# A nanobody at the loop tyrosine of Doc toxin

A tyrosine in a loop of the Death on curing protein, the Doc toxin of Gammaproteobacteria, marked the site studied here. Its side chain offers both an aromatic face for nonpolar contact and a hydroxyl for hydrogen bonding. All structures and binding outcomes that follow were computed, and none was measured.

Target sequence: MKVVLLPFAKEDLLEIKYYLSKESPQATKIVGQKIKKSLSLLSENPYIGTIKEDGDILEWHIPGIPYTLPYRIINNQIQVLRVFHEAQNKPSKWELNQN

Starting nanobody sequence: QVQLVESGGGLVQPGGSLRLSCAASGFTFSNFNMNWYRQVPGQGLEWVTSILKDGEIIYADSVKGRFTVSRDNPKSTVSLQMNSLKPEDTGVYYCMAVRTNPDITLHWGQGTQVTVSS

This is the structural model for those sequences.
């Protein structure tokens, strides 16, 4: 199933890359690889995330790093809404309209 | 006439073990990825583990090393061995079957209660 990063998720990745590149090139590589592996895993297994009470959103906690991928399955695609750092306050709902 | 029926739930003390079973009928079991979820009140359905049609197994971090999933395609069953149970493992456990090709098809069981309490 095709994985699509929505605009806020793309912006999140750019901010993560910028932040980590200042801290450590090794950390940047490790986090990037784990995010990439998670996207590939979701492409093959869309229903491995926790299903939220609203029923429309799933959340995948990326093993080994403090990031969560909120996503939905619509139009036979996996739409990744954010790349969320778990130390931040989670919003009450994820923003679906990112135009 | 599709059915998924979970069994093996019950009351157990912390540190104990339970084995859940899920019996499937009415669909081609070997074409489906099989999943265990548990209902967490107020937080939706927490994913626990998956066993894919090709035999690949994935666990949630919270159960890794304590839970073991298996499937028996000839018998159309999925099992979940739960060891070293904690109060946080309390919930209604659901078996779910998914096929994503050609189109998404989901089948849910009715659930079995697991209670871990001293």
């Amino acid at each position: 199933m095709k994985v699509v990063l929505l605009p806020f998720a793309k912006e999140d990745l750019l901010e993560i890359k910028y932040y980590l590149s200042k801290e450590s090139p090794q950390a940047t590589k490790i986090v990037g690889q784990k995010i990439k592996k998670s996207l590939s895993l979701l492409s093959e297994n869309p229903y491995i995330g926790t299903i939220k009470e609203d029923g429309d959103i799933l959340e995948w906690h990326i093993p080994g790093i403090p990031y969560t991928l909120p996503y939905r399955i619509i139009n036979n695609q996996i739409q990744v809404l954010r790349v969320f750092h778990e130390a931040q306050n989670k919003p009450s709902k994820w923003e679906l309209n990112q135009n | 006439q599709v059915q998924l029926v979970e069994s093996g739930g019950g009351l157990v003390q912390p540190g104990g073990s339970l084995r859940l079973s899920c019996a499937a009928s009415g669909f081609t079991f070997s074409n489906f990825n099989m999943n265990w979820y548990r209902q967490v009140p107020g937080q939706g359905l927490e994913w626990v583990t998956s066993i894919l049609k090709d035999g690949e197994i994935i666990y949630a971090d919270s159960v890794k090393g304590r839970f073991t999933v298996s499937r028996d395609n000839p018998k159309s069953t999925v099992s979940l061995q739960m060891n070293s149970l904690k109060p946080e493992d309390t919930g209604v456990y659901y078996c779910m079957a998914v096929r994503t090709n050609p189109d998404i098809t989901l089948h849910w069981g009715q659930g079995t209660q697991v209670t871990v309490s001293s």

Residues are numbered sequentially along each chain, not by an antibody scheme. In the starting model, the binder's Met96, Val98, Ile104 and Leu106, all in CDR3, gathered around that tyrosine, the target's Tyr47. The binder's framework followed the rest of the loop: Tyr37 hydrogen-bonded to the backbone of the target's Tyr47 and Gly49, Leu45 to that of its Ile51, and Trp47 lay against its Ile48 and Trp60. Each variant was made from, and compared with, the best design so far, called the incumbent.

## Leu106 to Glu

With Leu106 changed to Glu in CDR3, the binder was expected to bind far less tightly. The leucine had rested against the target's Tyr47, whereas the variant could not be placed reliably on the target. A carboxylate is costly to strip of water and probably made a poor neighbour for the ring.

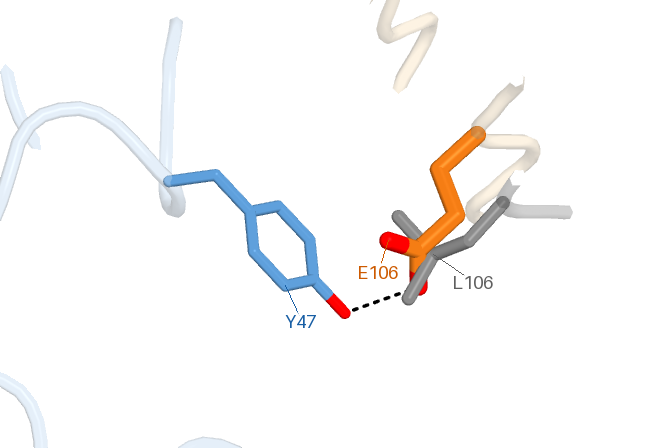
Leu106 to Glu beside the target's Tyr47, with the old side chain gray, the new one orange and target residues blue. Here and below, any dashes link polar atoms that lie close in one sampled model; some don't hold up in repeat predictions, and the text doesn't count them.

## Asn33 to Arg

Carrying Arg in place of Asn33 in CDR1, the binder was predicted to attach much less firmly. The asparagine had only grazed the target's Asn45, yet its replacement left no dependable model of the complex. There may have been too little room for a long, charged side chain.

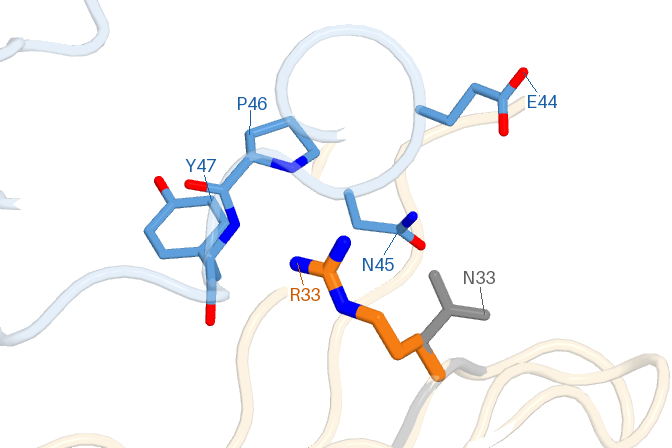
Asn33 to Arg, laid onto the earlier pose, with the target's Glu44, Asn45, Pro46 and Tyr47.

## Asn35 to Gly

For Asn35 to Gly, also in CDR1, computed binding was much lower. The asparagine had made only glancing contact with the target's Tyr47, but without it the binder's position became uncertain. So faint a contact did not explain the loss, though glycine may have left a cavity or loosened the binder's own strand.

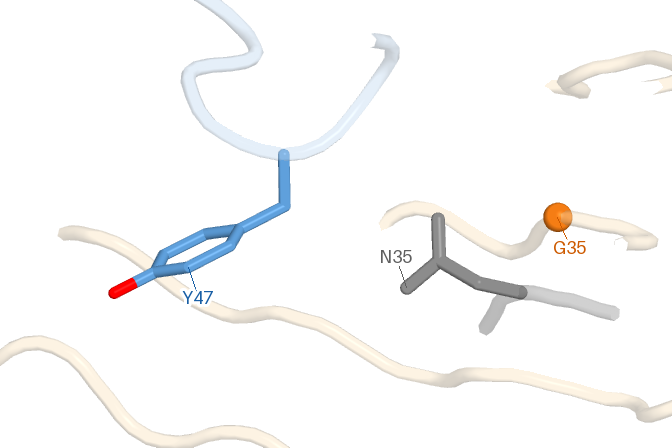
Asn35 to Gly near the target's Tyr47.

## Leu106 to Val

Changing Leu106 to Val rendered the binder more potent at binding the target in the prediction, and the variant became the incumbent. Valine kept the contact with the target's Tyr47. Elsewhere, the binder's Asn33 gained a hydrogen bond to the backbone of the target's Glu44, its Asn35 gained one to Asn45, and its Leu45 settled against the target's Ile51. The shorter side chain perhaps let the whole face seat more closely.

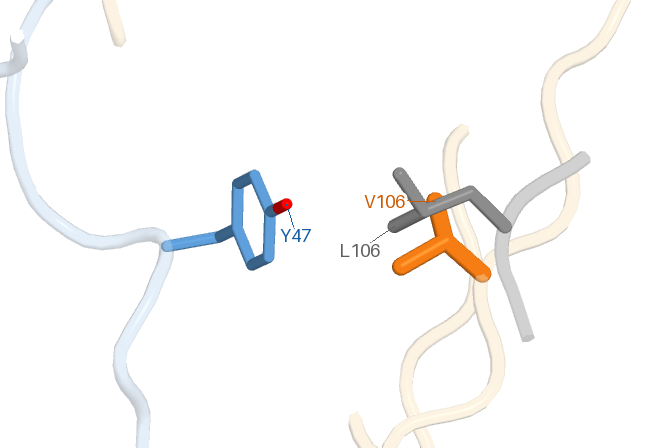
Leu106 to Val beside the target's Tyr47.

## Val106 to Ile

All told, the Val106 to Ile variant was modelled to bind more weakly, so valine stayed. Isoleucine still met the target's Tyr47, but the backbone of the binder's Ile104 lost a hydrogen bond to the target's Asn76. Since both leucine and isoleucine fell short of valine, small size seemed to matter here as well as nonpolar character.

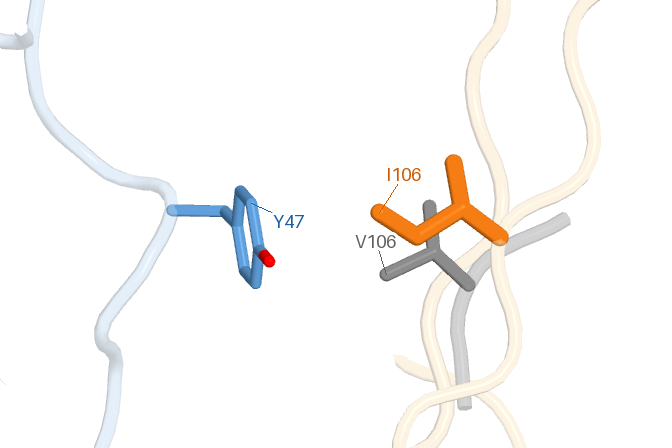
Val106 to Ile beside the target's Tyr47.

## Thr100 to Val

Thr100 to Val in CDR3 was likely about neutral for binding relative to the incumbent, and was not retained. Both side chains lay against the target's Met1 and Pro46. Valine has nearly the shape of threonine, with a methyl for the hydroxyl, which suggested that the hydroxyl contributed little.

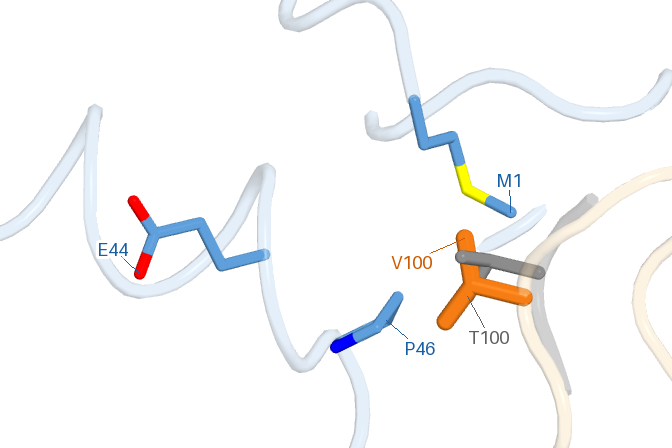
Thr100 to Val with the target's Met1, Glu44 and Pro46.

## Leu52 to Ser

With Leu52 changed to Ser in CDR2, the binder was expected to bind less tightly. Leucine had covered the target's Asn45, while serine made no lasting contact. The binder's Ile58 now reached Asn45, but hydrogen bonds were lost from its Asn33 to the Glu44 backbone, its Asn35 to Asn45, and its Tyr37 to the Gly49 backbone. Nonpolar bulk at position 52 appeared to support the surrounding polar contacts.

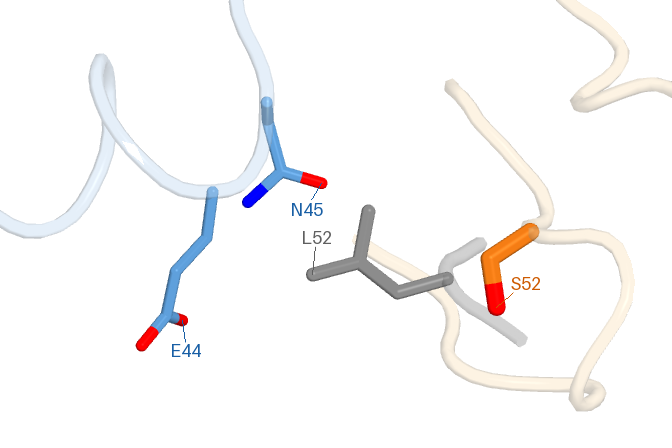
Leu52 to Ser with the target's Glu44 and Asn45.

## Ile104 to Leu

Carrying Leu in place of Ile104 in CDR3, the binder was predicted to attach more firmly, and this variant, which kept Val106, became the incumbent. Isoleucine had touched the target's Met1 and Tyr47 and made the backbone hydrogen bond to Asn76. Leucine kept only the Met1 contact, while the binder's Asn33 came to rest against the target's Asn45. These contacts did not readily explain the gain, but moving the side chain's branch point may have eased the fit of CDR3.

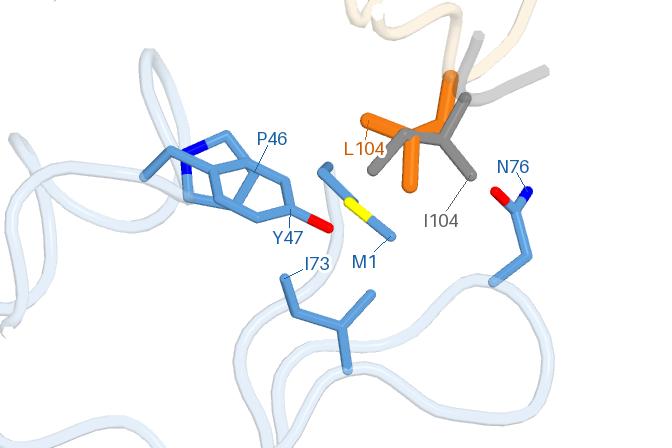
Ile104 to Leu with the target's Met1, Pro46, Tyr47, Ile73 and Asn76.

## Leu104 to His

For Leu104 to His, computed binding was much lower. Histidine left the target's Met1 to lie against Tyr47 and hydrogen-bond to it. Meanwhile the binder's Asn33 slipped off the target's Asn45, its Trp47 lost a backbone hydrogen bond to Thr50, and its Glu56 lost a salt bridge with Lys37. The new local bond apparently came at the cost of the wider fit.

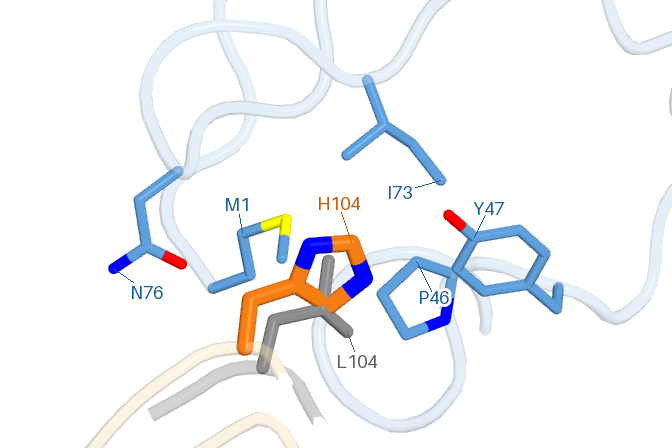
Leu104 to His with the target's Met1, Pro46, Tyr47, Ile73 and Asn76.

## Ser50 to Asp

Changing Ser50 to Asp in CDR2 rendered the modelled binder far less potent at binding the target. The serine had hydrogen-bonded to the target's Asn45, whereas the variant found no trustworthy placement. Aspartate can also accept hydrogen bonds, but its charge and extra bulk were probably hard to accommodate so near the target's loop.

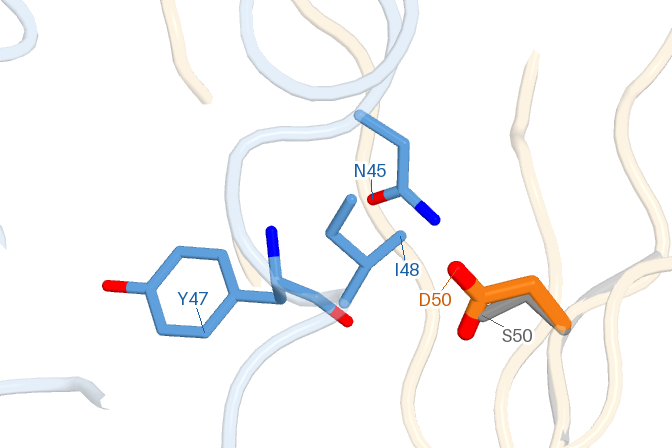
Ser50 to Asp, laid onto the earlier pose, with the target's Asn45, Tyr47 and Ile48.

## Asp103 to Asn

All told, the Asp103 to Asn variant was predicted to bind about as strongly as the incumbent, which stayed in place. Neither side chain at this CDR3 position made persistent contact with the target, which was presumably why removing the charge mattered so little.

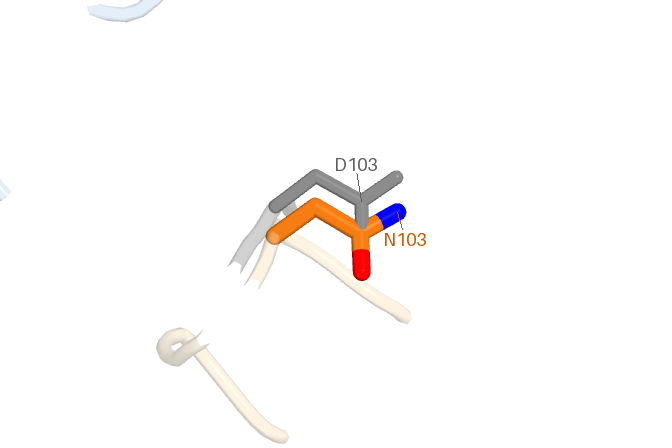
Asp103 to Asn, with no target residue close enough to be drawn.

## Ser50 to Arg

Ser50 to Arg was likely to be highly detrimental to binding relative to the incumbent. The hydrogen bond to the target's Asn45 disappeared, and the binder adopted a different pose, in which the arginine formed a salt bridge with the target's Glu11. That pairing belonged to another arrangement and added nothing to the original interface. Together with the aspartate result, it suggested that position 50 needed a small, uncharged side chain.

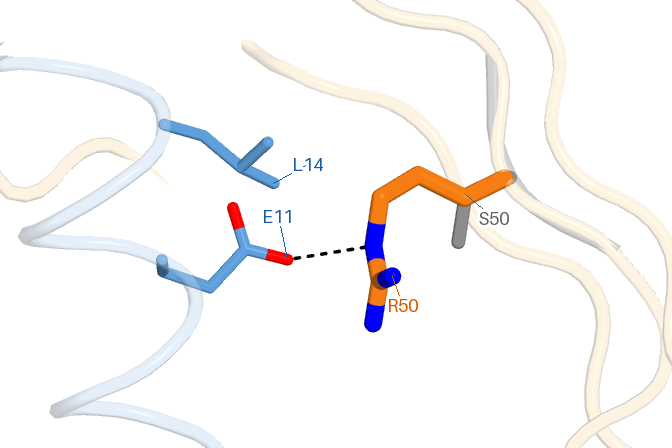
Ser50 to Arg, with the old binder laid onto the new pose, near the target's Glu11 and Leu14.

## Asn35 to Asp

With Asn35 changed to Asp, the binder was expected to bind far less tightly. The hydrogen bond to the target's Asn45 gave way to a marginal contact with Tyr47, and the binder's Gln43 and Trp47 lost their backbone hydrogen bonds to the target's Glu53 and Thr50, respectively. Aspartate matches asparagine in size but is charged and, like glycine, has no side-chain donor. The neutral amide itself therefore seemed important.

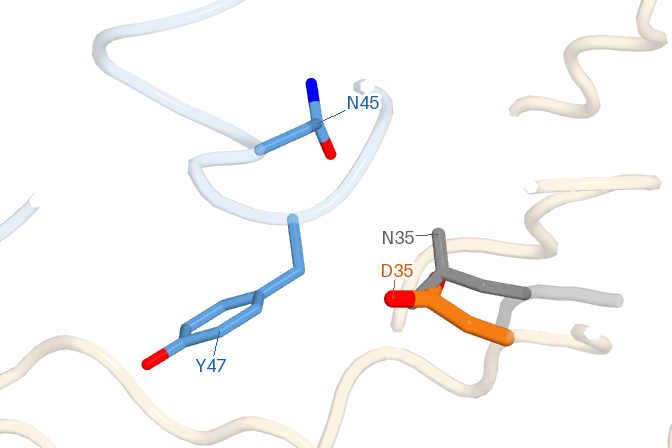
Asn35 to Asp with the target's Asn45 and Tyr47.

## Leu104 to Arg

Carrying Arg in place of Leu104, the binder was predicted to attach much less firmly. Leucine had leaned on the target's Met1, but with arginine no bound arrangement could be assigned with confidence. As with histidine, a larger and more polar side chain seemed ill suited to this largely nonpolar corner.

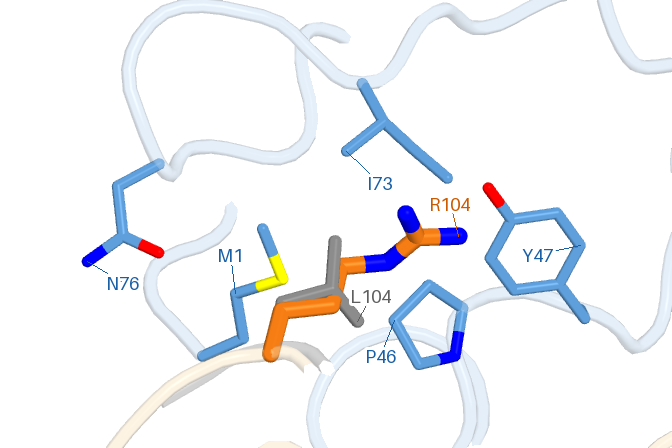
Leu104 to Arg, laid onto the earlier pose, with the target's Met1, Pro46, Tyr47, Ile73 and Asn76.

## Asn33 to Asp

For Asn33 to Asp, computed binding was much lower. In the incumbent, the asparagine hydrogen-bonded to the backbone of the target's Glu44 and lay against Asn45; the variant had no well-defined pose. Aspartate cannot donate to a backbone carbonyl and may also have been repelled by Glu44. Since arginine had fared badly too, a compact neutral donor appeared preferable to either charge.

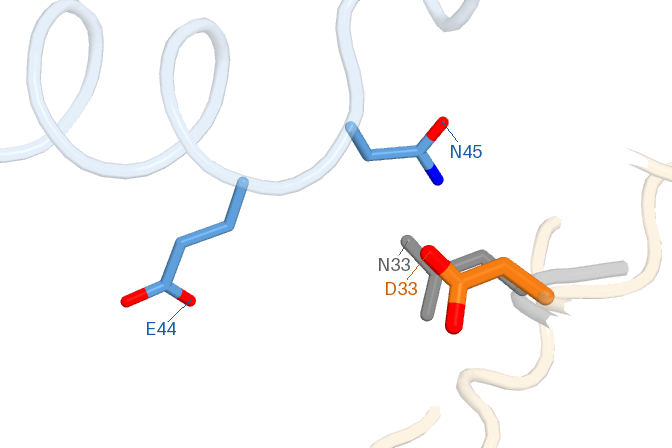
Asn33 to Asp with the target's Glu44 and Asn45.

## Leu52 to Phe

Changing Leu52 to Phe rendered the binder more potent at binding the target in the prediction, and the variant became the incumbent. Where leucine had reached only the target's Asn45, the ring also spread over Leu41, Glu44 and Ile48, at the junction of helix and loop. The binder's Asn35 gained contact with the target's Tyr47 and its Ile58 with Ile48, although its Gln43 lost the backbone hydrogen bond to Glu53. The progression from serine through leucine to phenylalanine suggested that this patch rewarded broad nonpolar cover.

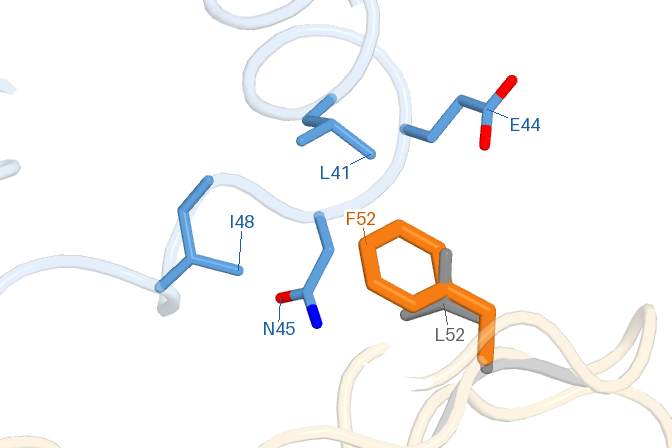
Leu52 to Phe with the target's Leu41, Glu44, Asn45 and Ile48.

## Thr100 to Ser

All told, the Thr100 to Ser variant was modelled to bind about as strongly as the incumbent, and threonine stayed. Serine kept contact with the target's Pro46, gave up Met1, and hydrogen-bonded to the backbone of Ser43 and Glu44. The target's Glu44 also gained a hydrogen bond from the binder's Asn33 and a salt bridge with its Lys53, and no longer sat near the like charge of its Asp54. The binder's Leu104 now touched the target's Tyr47. These promising contacts brought no clear gain, perhaps because exposed polar groups merely traded water for one another.

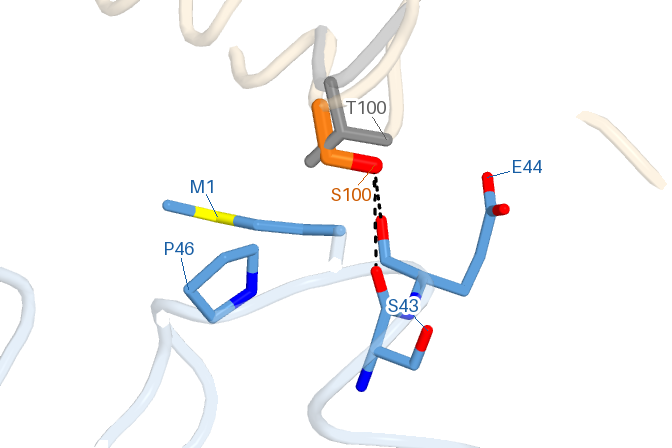
Thr100 to Ser with the target's Met1, Ser43, Glu44 and Pro46.

## The final design

The best design overall combined Leu106 to Val, Ile104 to Leu and Leu52 to Phe. It was predicted to bind far more strongly than the starting nanobody, with a confidently modelled interface.

Final nanobody sequence: QVQLVESGGGLVQPGGSLRLSCAASGFTFSNFNMNWYRQVPGQGLEWVTSIFKDGEIIYADSVKGRFTVSRDNPKSTVSLQMNSLKPEDTGVYYCMAVRTNPDLTVHWGQGTQVTVSS

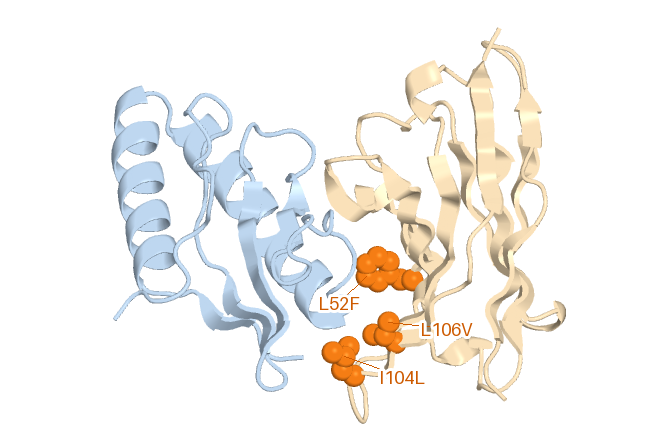
The whole final complex, with the target pale blue, the binder pale orange and the side chains that differ from the start shown as orange spheres.

## What the target wanted from a binder

The predictions favored a snug nonpolar surround for the target's Tyr47, supplied by the binder's Met96, Val98 and a small valine at 106. They favored leucine at binder position 104, against the target's Met1, and phenylalanine at 52, over its Leu41, Glu44, Asn45 and Ile48. Along the target's Glu44 and Asn45 they favored small, neutral hydrogen-bonding side chains: the binder's Asn33, Asn35 and Ser50, although the serine's bond was not evident in the final model.

The binder's Tyr37, Leu45, Trp47 and Trp108 held the target's loop from Tyr47 to Ile51, but were never edited, so their importance could only be inferred from contacts. Positions 100 and 103 tolerated the conservative edits tried.

The predictions disfavored every charged side chain tried at binder positions 33, 35, 50, 104 and 106, as well as histidine at 104, extra bulk at 106, and cutting back the side chain at 35 or 52. At this site, a new hydrogen bond or salt bridge was a poorer guide to predicted binding than the fit of the interface as a whole.